Editing a nanobody against an SseB family protein from Lachnospira

Target sequence: MSGNKEQIDVSLIGNDKIEEAIVNIQKEPTEENLVRALSIVRHRMNDKGQLIIAVEPPLPDGKLNLKVIKTEDGQMWWIAYTSFDEELKGADNIKSTFLTDIDKLLNSALQVDEISGIIINPWNKTLMIDKELIKIIIGKE

Starting nanobody, numbered sequentially along the chain: QVQLQESGGGLVQAGGSLRLSCAASGSIPSLGNVTWYRQAPGKQREWVATMLYLGRAFYASSVEGRFTLSRDNAKNTVYLQMNSLKPEDTAVYYCNLMRGDDEYWGQGTQVTVSS

Predicted starting complex, target first:
Amino acid sequence: MSGNKEQIDVSLIGNDKIEEAIVNIQKEPTEENLVRALSIVRHRMNDKGQLIIAVEPPLPDGKLNLKVIKTEDGQMWWIAYTSFDEELKGADNIKSTFLTDIDKLLNSALQVDEISGIIINPWNKTLMIDKELIKIIIGKE
Amino acid sequence: QVQLQESGGGLVQAGGSLRLSCAASGSIPSLGNVTWYRQAPGKQREWVATMLYLGRAFYASSVEGRFTLSRDNAKNTVYLQMNSLKPEDTAVYYCNLMRGDDEYWGQGTQVTVSS
């Protein structure tokens, strides 16, 4: 028996707040609504919230190989999902997913020169967080 | 009220081109995320491409380099330019608009690519 159609994980439960904030940006794409969304991501991060990440087969050195999306301008982005419903919207099959702390993901992204940032929910309810926005969320001085 | 109108589908030979349009009508202060999906007979609906509300776009790997999204904000229309069409692109193409908590679908437009 496959359990219910929606997977509910305690570490994902607060992510509906992130999705609501993104929807508000889509309705009214203002700086105020963007700042509100970033604040909500920070609150989720501080509450030990997680995101779903997609990974490719490991690199030869055993490190995680996060899946990337290349936008039309050639920039490379790590992808993450707030829920399995968002993950399932993509047409490309994702072979492996993991839950990761938002804190760890954001800090890791700052260490990788090859990417421009993170796309949350690349198929629908999308928030792109470049490295400048990541620094704001984390509160780095 | 938001209504979506797809157009531009049809029959084309392999290697040909079509341009699909997804026009939003009604009182819309801005266009949200516009996504094209396609569904071939007997298959699950598949994501094709997304134009984000901020203007960035990305594509399924099966269409990257062949399909291009563009946007005309004055006409509230997103276009999908489909080049180098293949028989496996045959499907009903649907546009989807997400604006706030609302989600809208067009009725679909048929694209048929003959060999």
């Amino acid at each position: 028996m496959s359990g219910n159609k929606e997977q509910i994980d305690v570490s994902l439960i607060g992510n509906d707040k992130i999705e609501e904030a993104i929807v508000n940006i889509q309705k009214e794409p203002t700086e105020e609504n963007l700042v509100r969304a970033l604040s909500i991501v920070r609150h989720r991060m501080n509450d030990k919230g997680q995101l779903i990440i997609a990974v490719e087969p490991p690199l030869p050195d055993g490190k995680l190989n996060l899946k990337v999306i290349k936008t039309e301008d050639g920039q490379m982005w790590w992808i993450a999902y707030t829920s399995f419903d968002e993950e399932l919207k993509g047409a490309d099959n994702i072979k492996s997913t993991f839950l990761t702390d938002i804190d760890k993901l954001l800090n890791s992204a700052l260490q990788v020169d090859e990417i421009s940032g993170i796309i949350i929910n690349p198929w629908n309810k999308t928030l792109m967080i470049d490295k400048e926005l990541i620094k704001i969320i984390i509160g780095k001085e | 009220q938001v209504q979506l109108q797809e157009s531009g589908g049809g029959l084309v030979q392999a290697g040909g081109s079509l341009r699909l349009s997804c026009a939003a009508s009604g009182s819309i202060p801005s266009l949200g995320n516009v996504t094209w999906y396609r569904q071939a007979p007997g298959k699950q609906r598949e994501w094709v491409a997304t134009m984000l509300y901020l203007g960035r776009a990305f594509y399924a790997s099966s269409v990257e380099g062949r399909f291009t999204l563009s946007r005309d904000n004055a006409k509230n229309t997103v276009y999908l330019q489909m080049n180098s069409l293949k028989p496996e692109d045959t499907a009903v193409y649907y546009c989807n608009l997400m604006r706030g908590d609302d989600e809208y679908w067009g009725q679909g437009t048929q694209v048929t690519v003959s060999s």

The structures and binding effects here are all computed predictions; none is measured by experiment.

1. Q: Do phenylalanine in place of Leu54 and methionine in place of Phe58, both in the binder's CDR2, favour or disfavour binding? A: They are predicted to favour it, and this variant becomes the baseline. Leu54 has no lasting contact, whereas Phe54 rests on the target's hydrophobic Met128, taking over from binder Leu52. Met58 keeps target Ile69 and Pro122 but gives up Trp123, and binder Tyr37 gains a hydrogen bond to the backbone of target Lys89. Neither edit can be credited alone.

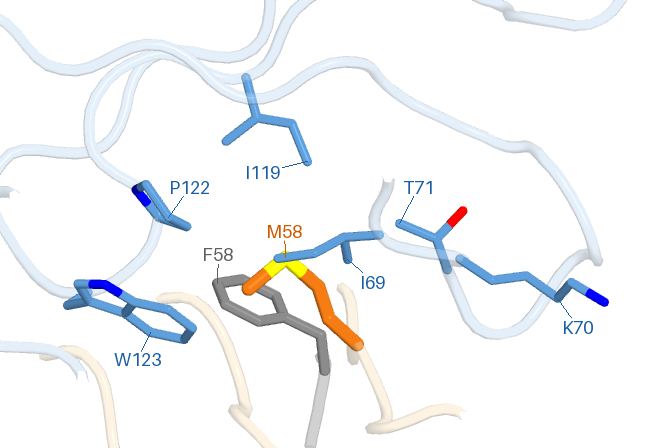
Methionine (new side chain, orange) in place of Phe58 (old, gray), with target residues including Ile69, Pro122 and Trp123 in blue. These views use one predicted model apiece and draw its polar contacts as dashes; the discussion ignores those that don't recur across predictions.

2. Q: What happens to binding with tyrosine in place of Leu31 in CDR1 and methionine in place of Thr50 in CDR2? A: Predicted binding falls sharply, and no reliable bound structure emerges. In the baseline, Leu31 has no consistent contact and Thr50 only grazes target Pro122 and Trp123. The larger side chains may not fit, but these sparse contacts do not explain the loss.

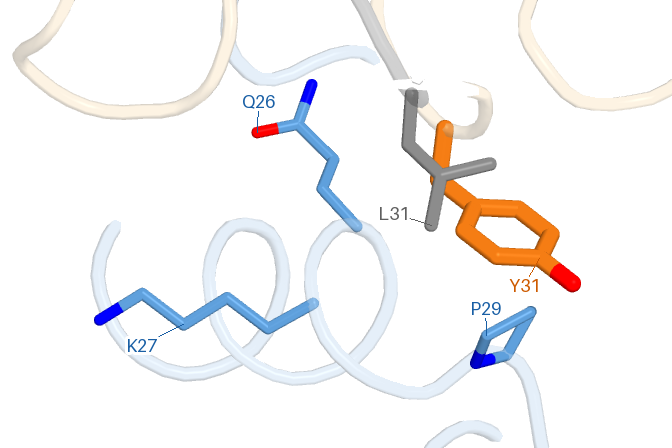
Tyrosine in place of Leu31, with target Gln26, Lys27 and Pro29.

3. Q: Is it neutral to put aspartate in place of Asn33 in CDR1 and leucine in place of Tyr59 in CDR2? A: No, it is predicted to be highly detrimental, leaving the binder's placement uncertain. Asn33 hydrogen-bonds to Thr126 and the Trp123 backbone in a target loop. Tyr59 lies against target Glu72 and bonds backbone to backbone with Lys70. Aspartate lacks asparagine's side-chain hydrogen-bond donor, which may matter, though either edit could be responsible.

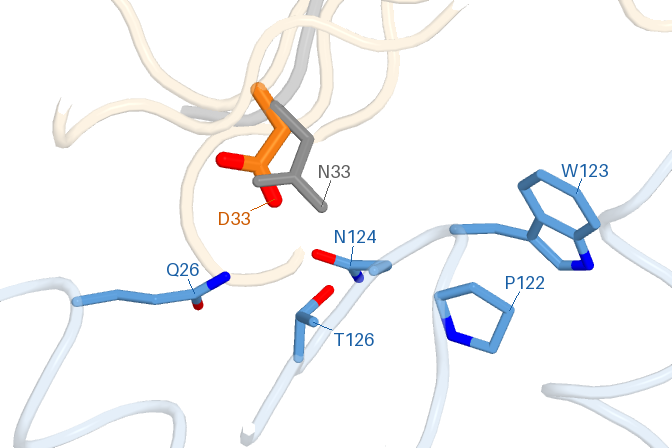
Aspartate in place of Asn33, laid onto the baseline's pose, with target Trp123 and Thr126.

4. Q: How does binding shift, if at all, with phenylalanine in place of Tyr53 in CDR2? A: It shifts far downward in the prediction, with no dependable complex. Tyr53 sits against Ile25 and Gln26 on a target helix and against Thr126, whose backbone it also hydrogen-bonds. Phenylalanine removes only the hydroxyl, suggesting that this bond anchors the ring.

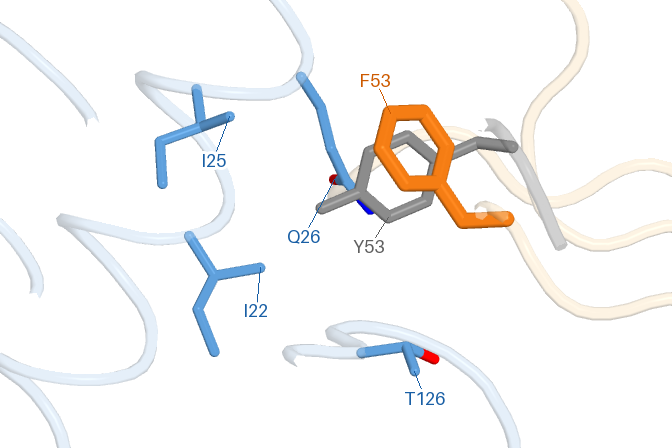
Phenylalanine in place of Tyr53, with target Ile22, Ile25, Gln26 and Thr126.

5. Q: If I introduce asparagine in place of the binder's Tyr53, does binding go down? A: Yes, computed binding drops steeply, and the binder cannot be placed with confidence. Asparagine can form hydrogen bonds, but is probably too short to reach the target's Thr126 backbone while covering Ile25 and Gln26.

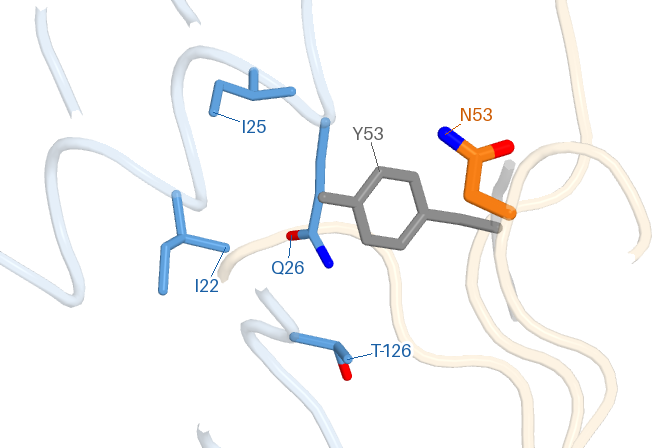
Asparagine in place of Tyr53, with target Ile22, Ile25, Gln26 and Thr126.

6. Q: Is arginine in place of Ala57, in CDR2, harmful or helpful to the complex? A: Helpful, by prediction, and the edit joins the baseline. Ala57 already touches Glu72 in a target loop and hydrogen-bonds to it through the backbone. Arginine preserves all this and adds a salt bridge to Glu72, as does the binder's neighbouring Arg56. Positive charge appears to suit this acidic loop.

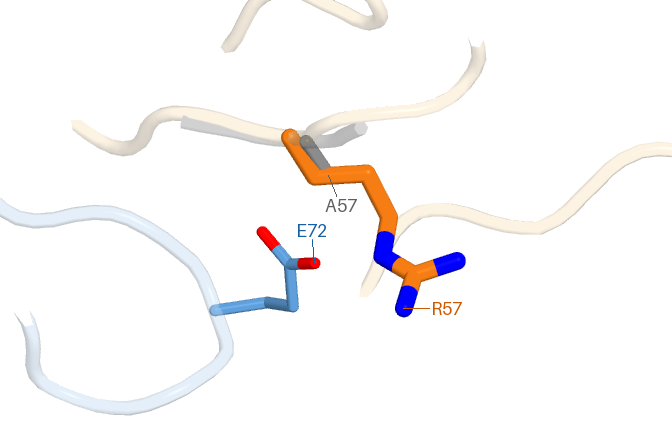
Arginine in place of Ala57, with target Glu72.

7. Q: Does asparagine in place of the binder's Arg57 favour or disfavour binding? A: It strongly disfavours modelled binding, so arginine stays. Asn57 still touches and hydrogen-bonds to target Glu72, but cannot form a salt bridge. Binder Arg56 also loses its bridge to Glu72 and its hydrogen bond to target Thr71, so the cost seems to spread beyond the edited position.

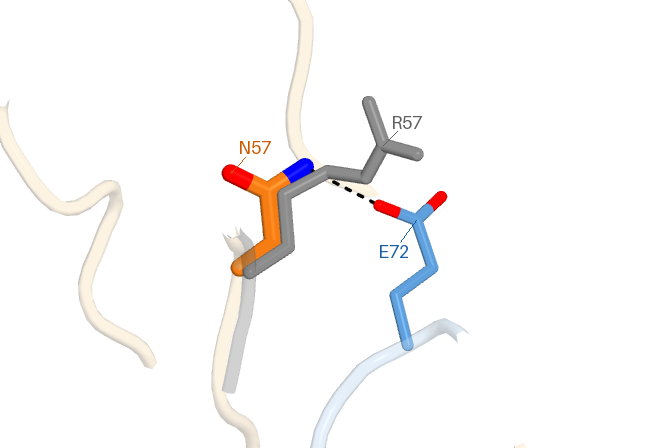
Asparagine in place of Arg57, with target Glu72.

8. Q: What happens to binding with aspartate in place of the binder's Tyr53? A: It is expected to fall a long way, with no convincing bound arrangement. The ring that covers target Ile25, Gln26 and Thr126 is gone, and a short, charged side chain is probably costly to bury on this partly hydrophobic surface.

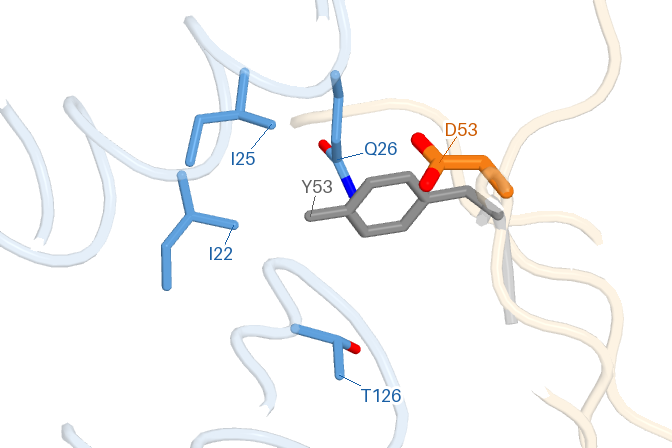
Aspartate in place of Tyr53, with target Ile22, Ile25, Gln26 and Thr126.

9. Q: Are threonine in place of Leu31 and leucine in place of Asn33, both in CDR1, neutral for binding? A: No, the pair is computed to be very detrimental, and the complex becomes uncertain. Leu31 merely brushes target Gln26, whereas Asn33 makes hydrogen bonds to Trp123 and Thr126 that a leucine side chain cannot. That makes position 33 the likelier cause, without isolating it.

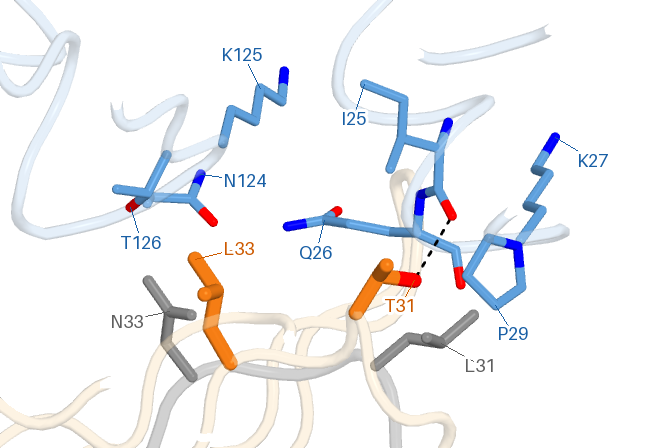
Leucine in place of Asn33 and threonine in place of Leu31, with target Gln26, Asn124 and Thr126.

10. Q: Can you tell me how binding shifts, if at all, with histidine in place of the binder's Asn33? A: Predicted binding shifts sharply downward, with no trustworthy placement. Here an edit at position 33 is enough by itself. Histidine is polar too, but its bulkier ring probably cannot reproduce asparagine's bonding geometry with target Thr126 and the Trp123 backbone.

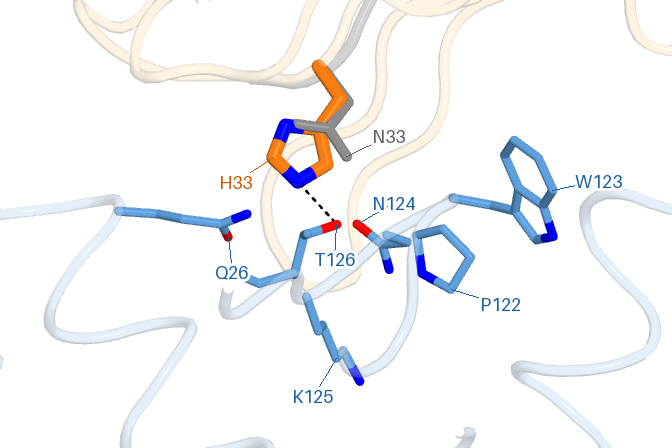
Histidine in place of Asn33, with target Trp123, Asn124 and Thr126.

11. Q: If I introduce threonine in place of Leu52, in CDR2, does binding go down? A: No, predicted binding goes up, and this variant is the new baseline. Leu52 rests on target Thr126, which threonine hardly reaches. Meanwhile binder Tyr53 gains contact with target Ile22, and binder Tyr59 recovers its backbone bond to Lys70. The smaller side chain may let the rest of CDR2 settle more closely.

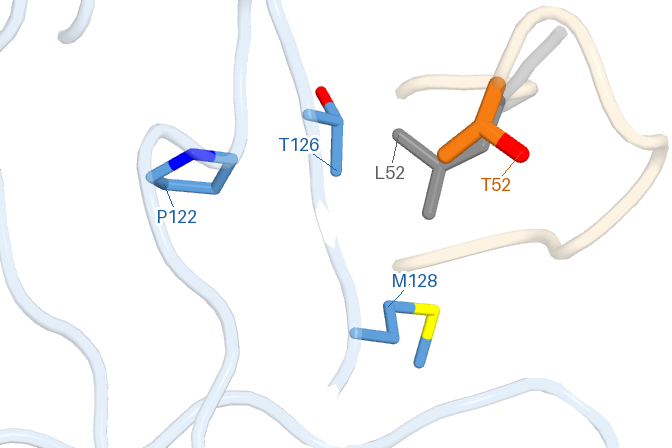
Threonine in place of Leu52, with target Pro122, Thr126 and Met128.

12. Q: Is tryptophan in place of both Asn33 and Met58 of the binder harmful or helpful? A: Very harmful in the prediction, which yields no credible complex. Asn33 touches target Trp123 and hydrogen-bonds to its backbone and to Thr126, while Met58 nestles among Ile69, Ile119 and Pro122. A large, rigid ring could crowd either site, and the two effects cannot be separated.

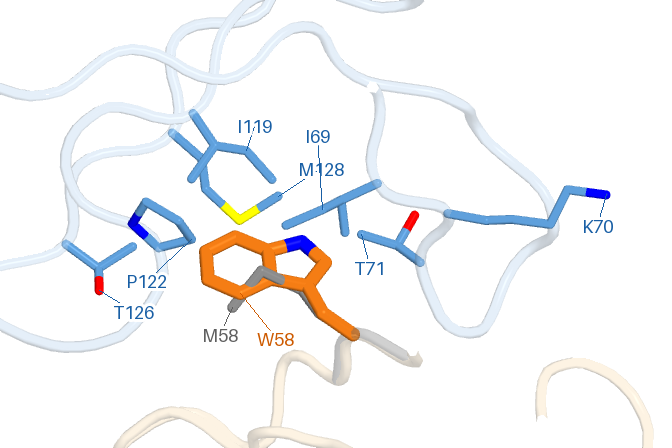
Tryptophan in place of Met58, laid onto the baseline's pose, with target Ile69, Ile119 and Pro122.

13. Q: Do leucine in place of Arg56 in CDR2 and lysine in place of Asp101 in CDR3 favour or disfavour binding? A: They heavily disfavour computed binding, leaving the bound position in doubt. Arg56 forms salt bridges with target Glu72 and Asp73, hydrogen-bonds to Thr71 and leans on Met128. Asp101 pairs with target Lys125. Leucine removes one charge and lysine reverses the other, so either or both could account for the loss.

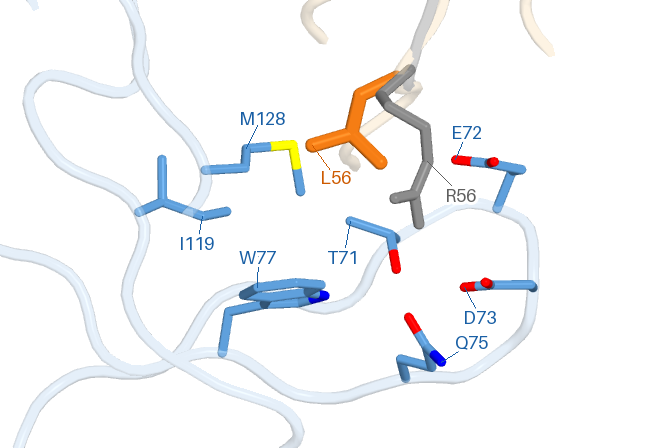
Leucine in place of Arg56, laid onto the baseline's pose, with target Thr71, Glu72, Asp73 and Met128.

14. Q: What happens to binding with tyrosine in place of Arg99, in CDR3? A: It is predicted to stay about the same, and the baseline keeps arginine. Arg99 only skims target Gln26, Lys27 and Asn124. Tyrosine sits more firmly against Gln26, but this apparently adds little.

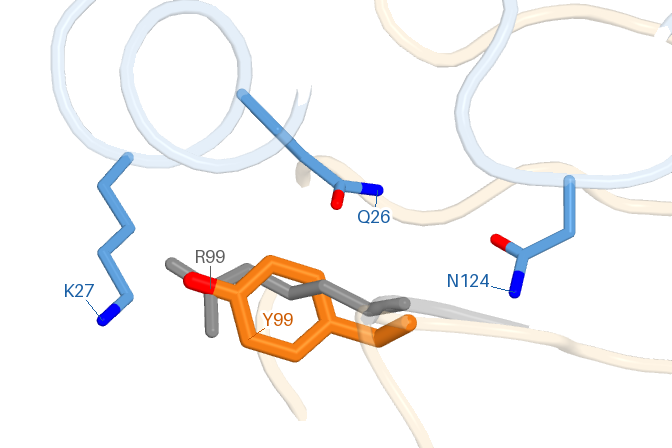
Tyrosine in place of Arg99, with target Gln26, Lys27 and Asn124.

15. Q: Is asparagine in place of the binder's Phe54 a neutral edit? A: No, it is detrimental to modelled binding. Phe54 covers target Thr126 and Met128, while asparagine holds no stable contact, and binder Tyr53 loses touch with target Ile22. A small polar group seems a poor partner for the methionine.

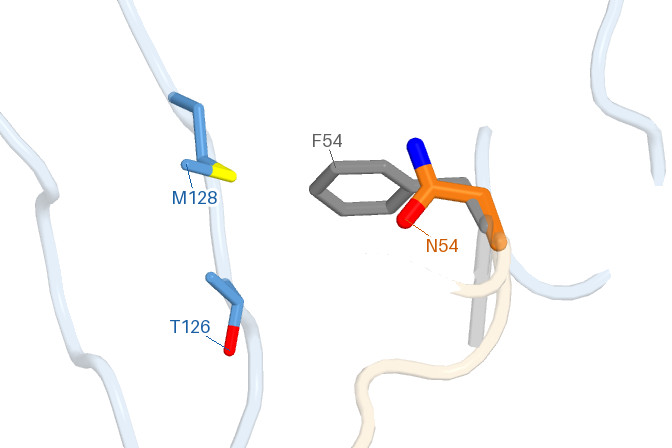
Asparagine in place of Phe54, with target Thr126 and Met128.

16. Q: How does binding shift, if at all, with tryptophan in place of the binder's Phe54? A: It is predicted to shift far downward. Tryptophan meets target Ile25 instead of Thr126 and Met128, perhaps because it is too large for phenylalanine's spot. The contacts alone do not explain why it fares worse than asparagine.

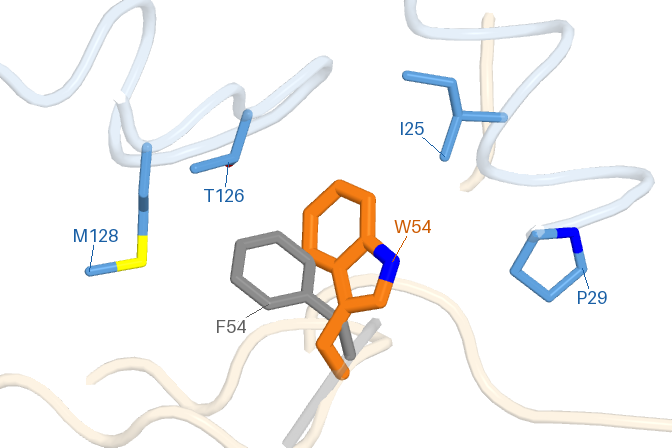
Tryptophan in place of Phe54, with target Ile25, Pro29, Thr126 and Met128.

17. Q: If I give the binder asparagine in place of Leu31 and glutamate in place of Arg99, does binding go down? A: No, computed binding holds roughly steady, and the baseline is unchanged. Leu31 now lies against target Gln26, and asparagine does likewise. Glu99, like arginine, grazes Gln26 and Asn124, though no longer Lys27. Both positions seem to tolerate these edits, unless their effects cancel.

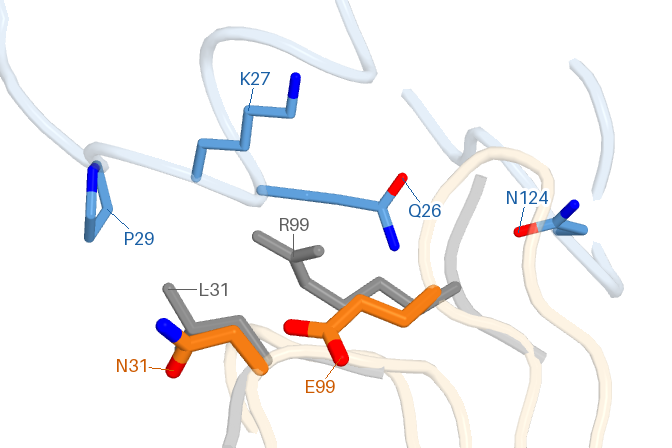
Asparagine in place of Leu31 and glutamate in place of Arg99, with target Gln26, Lys27 and Asn124.

The best design is variant 11, with threonine in place of Leu52, phenylalanine in place of Leu54, arginine in place of Ala57 and methionine in place of Phe58. It is predicted to bind far better than the starting nanobody, and its interface is modelled with confidence.

Final sequence: QVQLQESGGGLVQAGGSLRLSCAASGSIPSLGNVTWYRQAPGKQREWVATMTYFGRRMYASSVEGRFTLSRDNAKNTVYLQMNSLKPEDTAVYYCNLMRGDDEYWGQGTQVTVSS

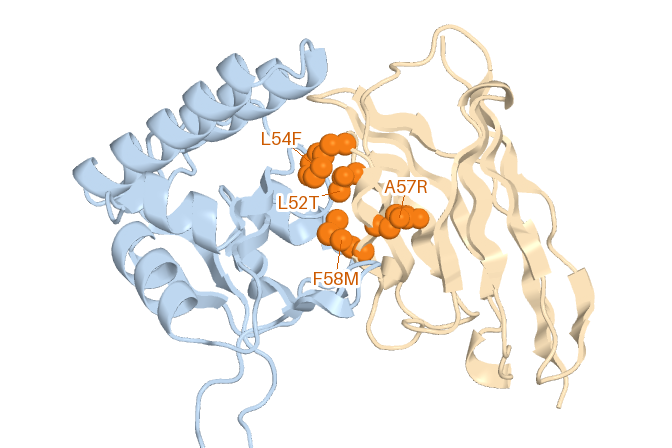
The final complex, with the target pale blue, the binder pale orange and the side chains that differ from the start as orange spheres.

The predictions favour an interface carried mainly by the binder's CDR2 and Asn33. Tyr53 appears to need both its ring, against the target helix at Ile22, Ile25 and Gln26, and its hydroxyl, at the Thr126 backbone. Position 33 favours a compact amide that bonds to the target's Trp123 and Thr126. Phenylalanine suits position 54, over target Met128, and arginines at 56 and 57 suit the acidic loop at Glu72 and Asp73, although only Arg56 keeps its salt bridges in the final model.

The smaller threonine is favoured over leucine at binder position 52. Met58 fits the target's hydrophobic Ile69, Ile119 and Pro122, and Asp101 complements target Lys125, though neither is tested alone. The binder's framework residues Tyr37, Trp47 and Glu64 add contacts whose importance is untested. Position 99 looks tolerant, as does asparagine at 31.

The predictions argue against replacing Tyr53 or Asn33, putting a small polar or oversized side chain at 54, or removing the positive charge that faces the target's acidic loop.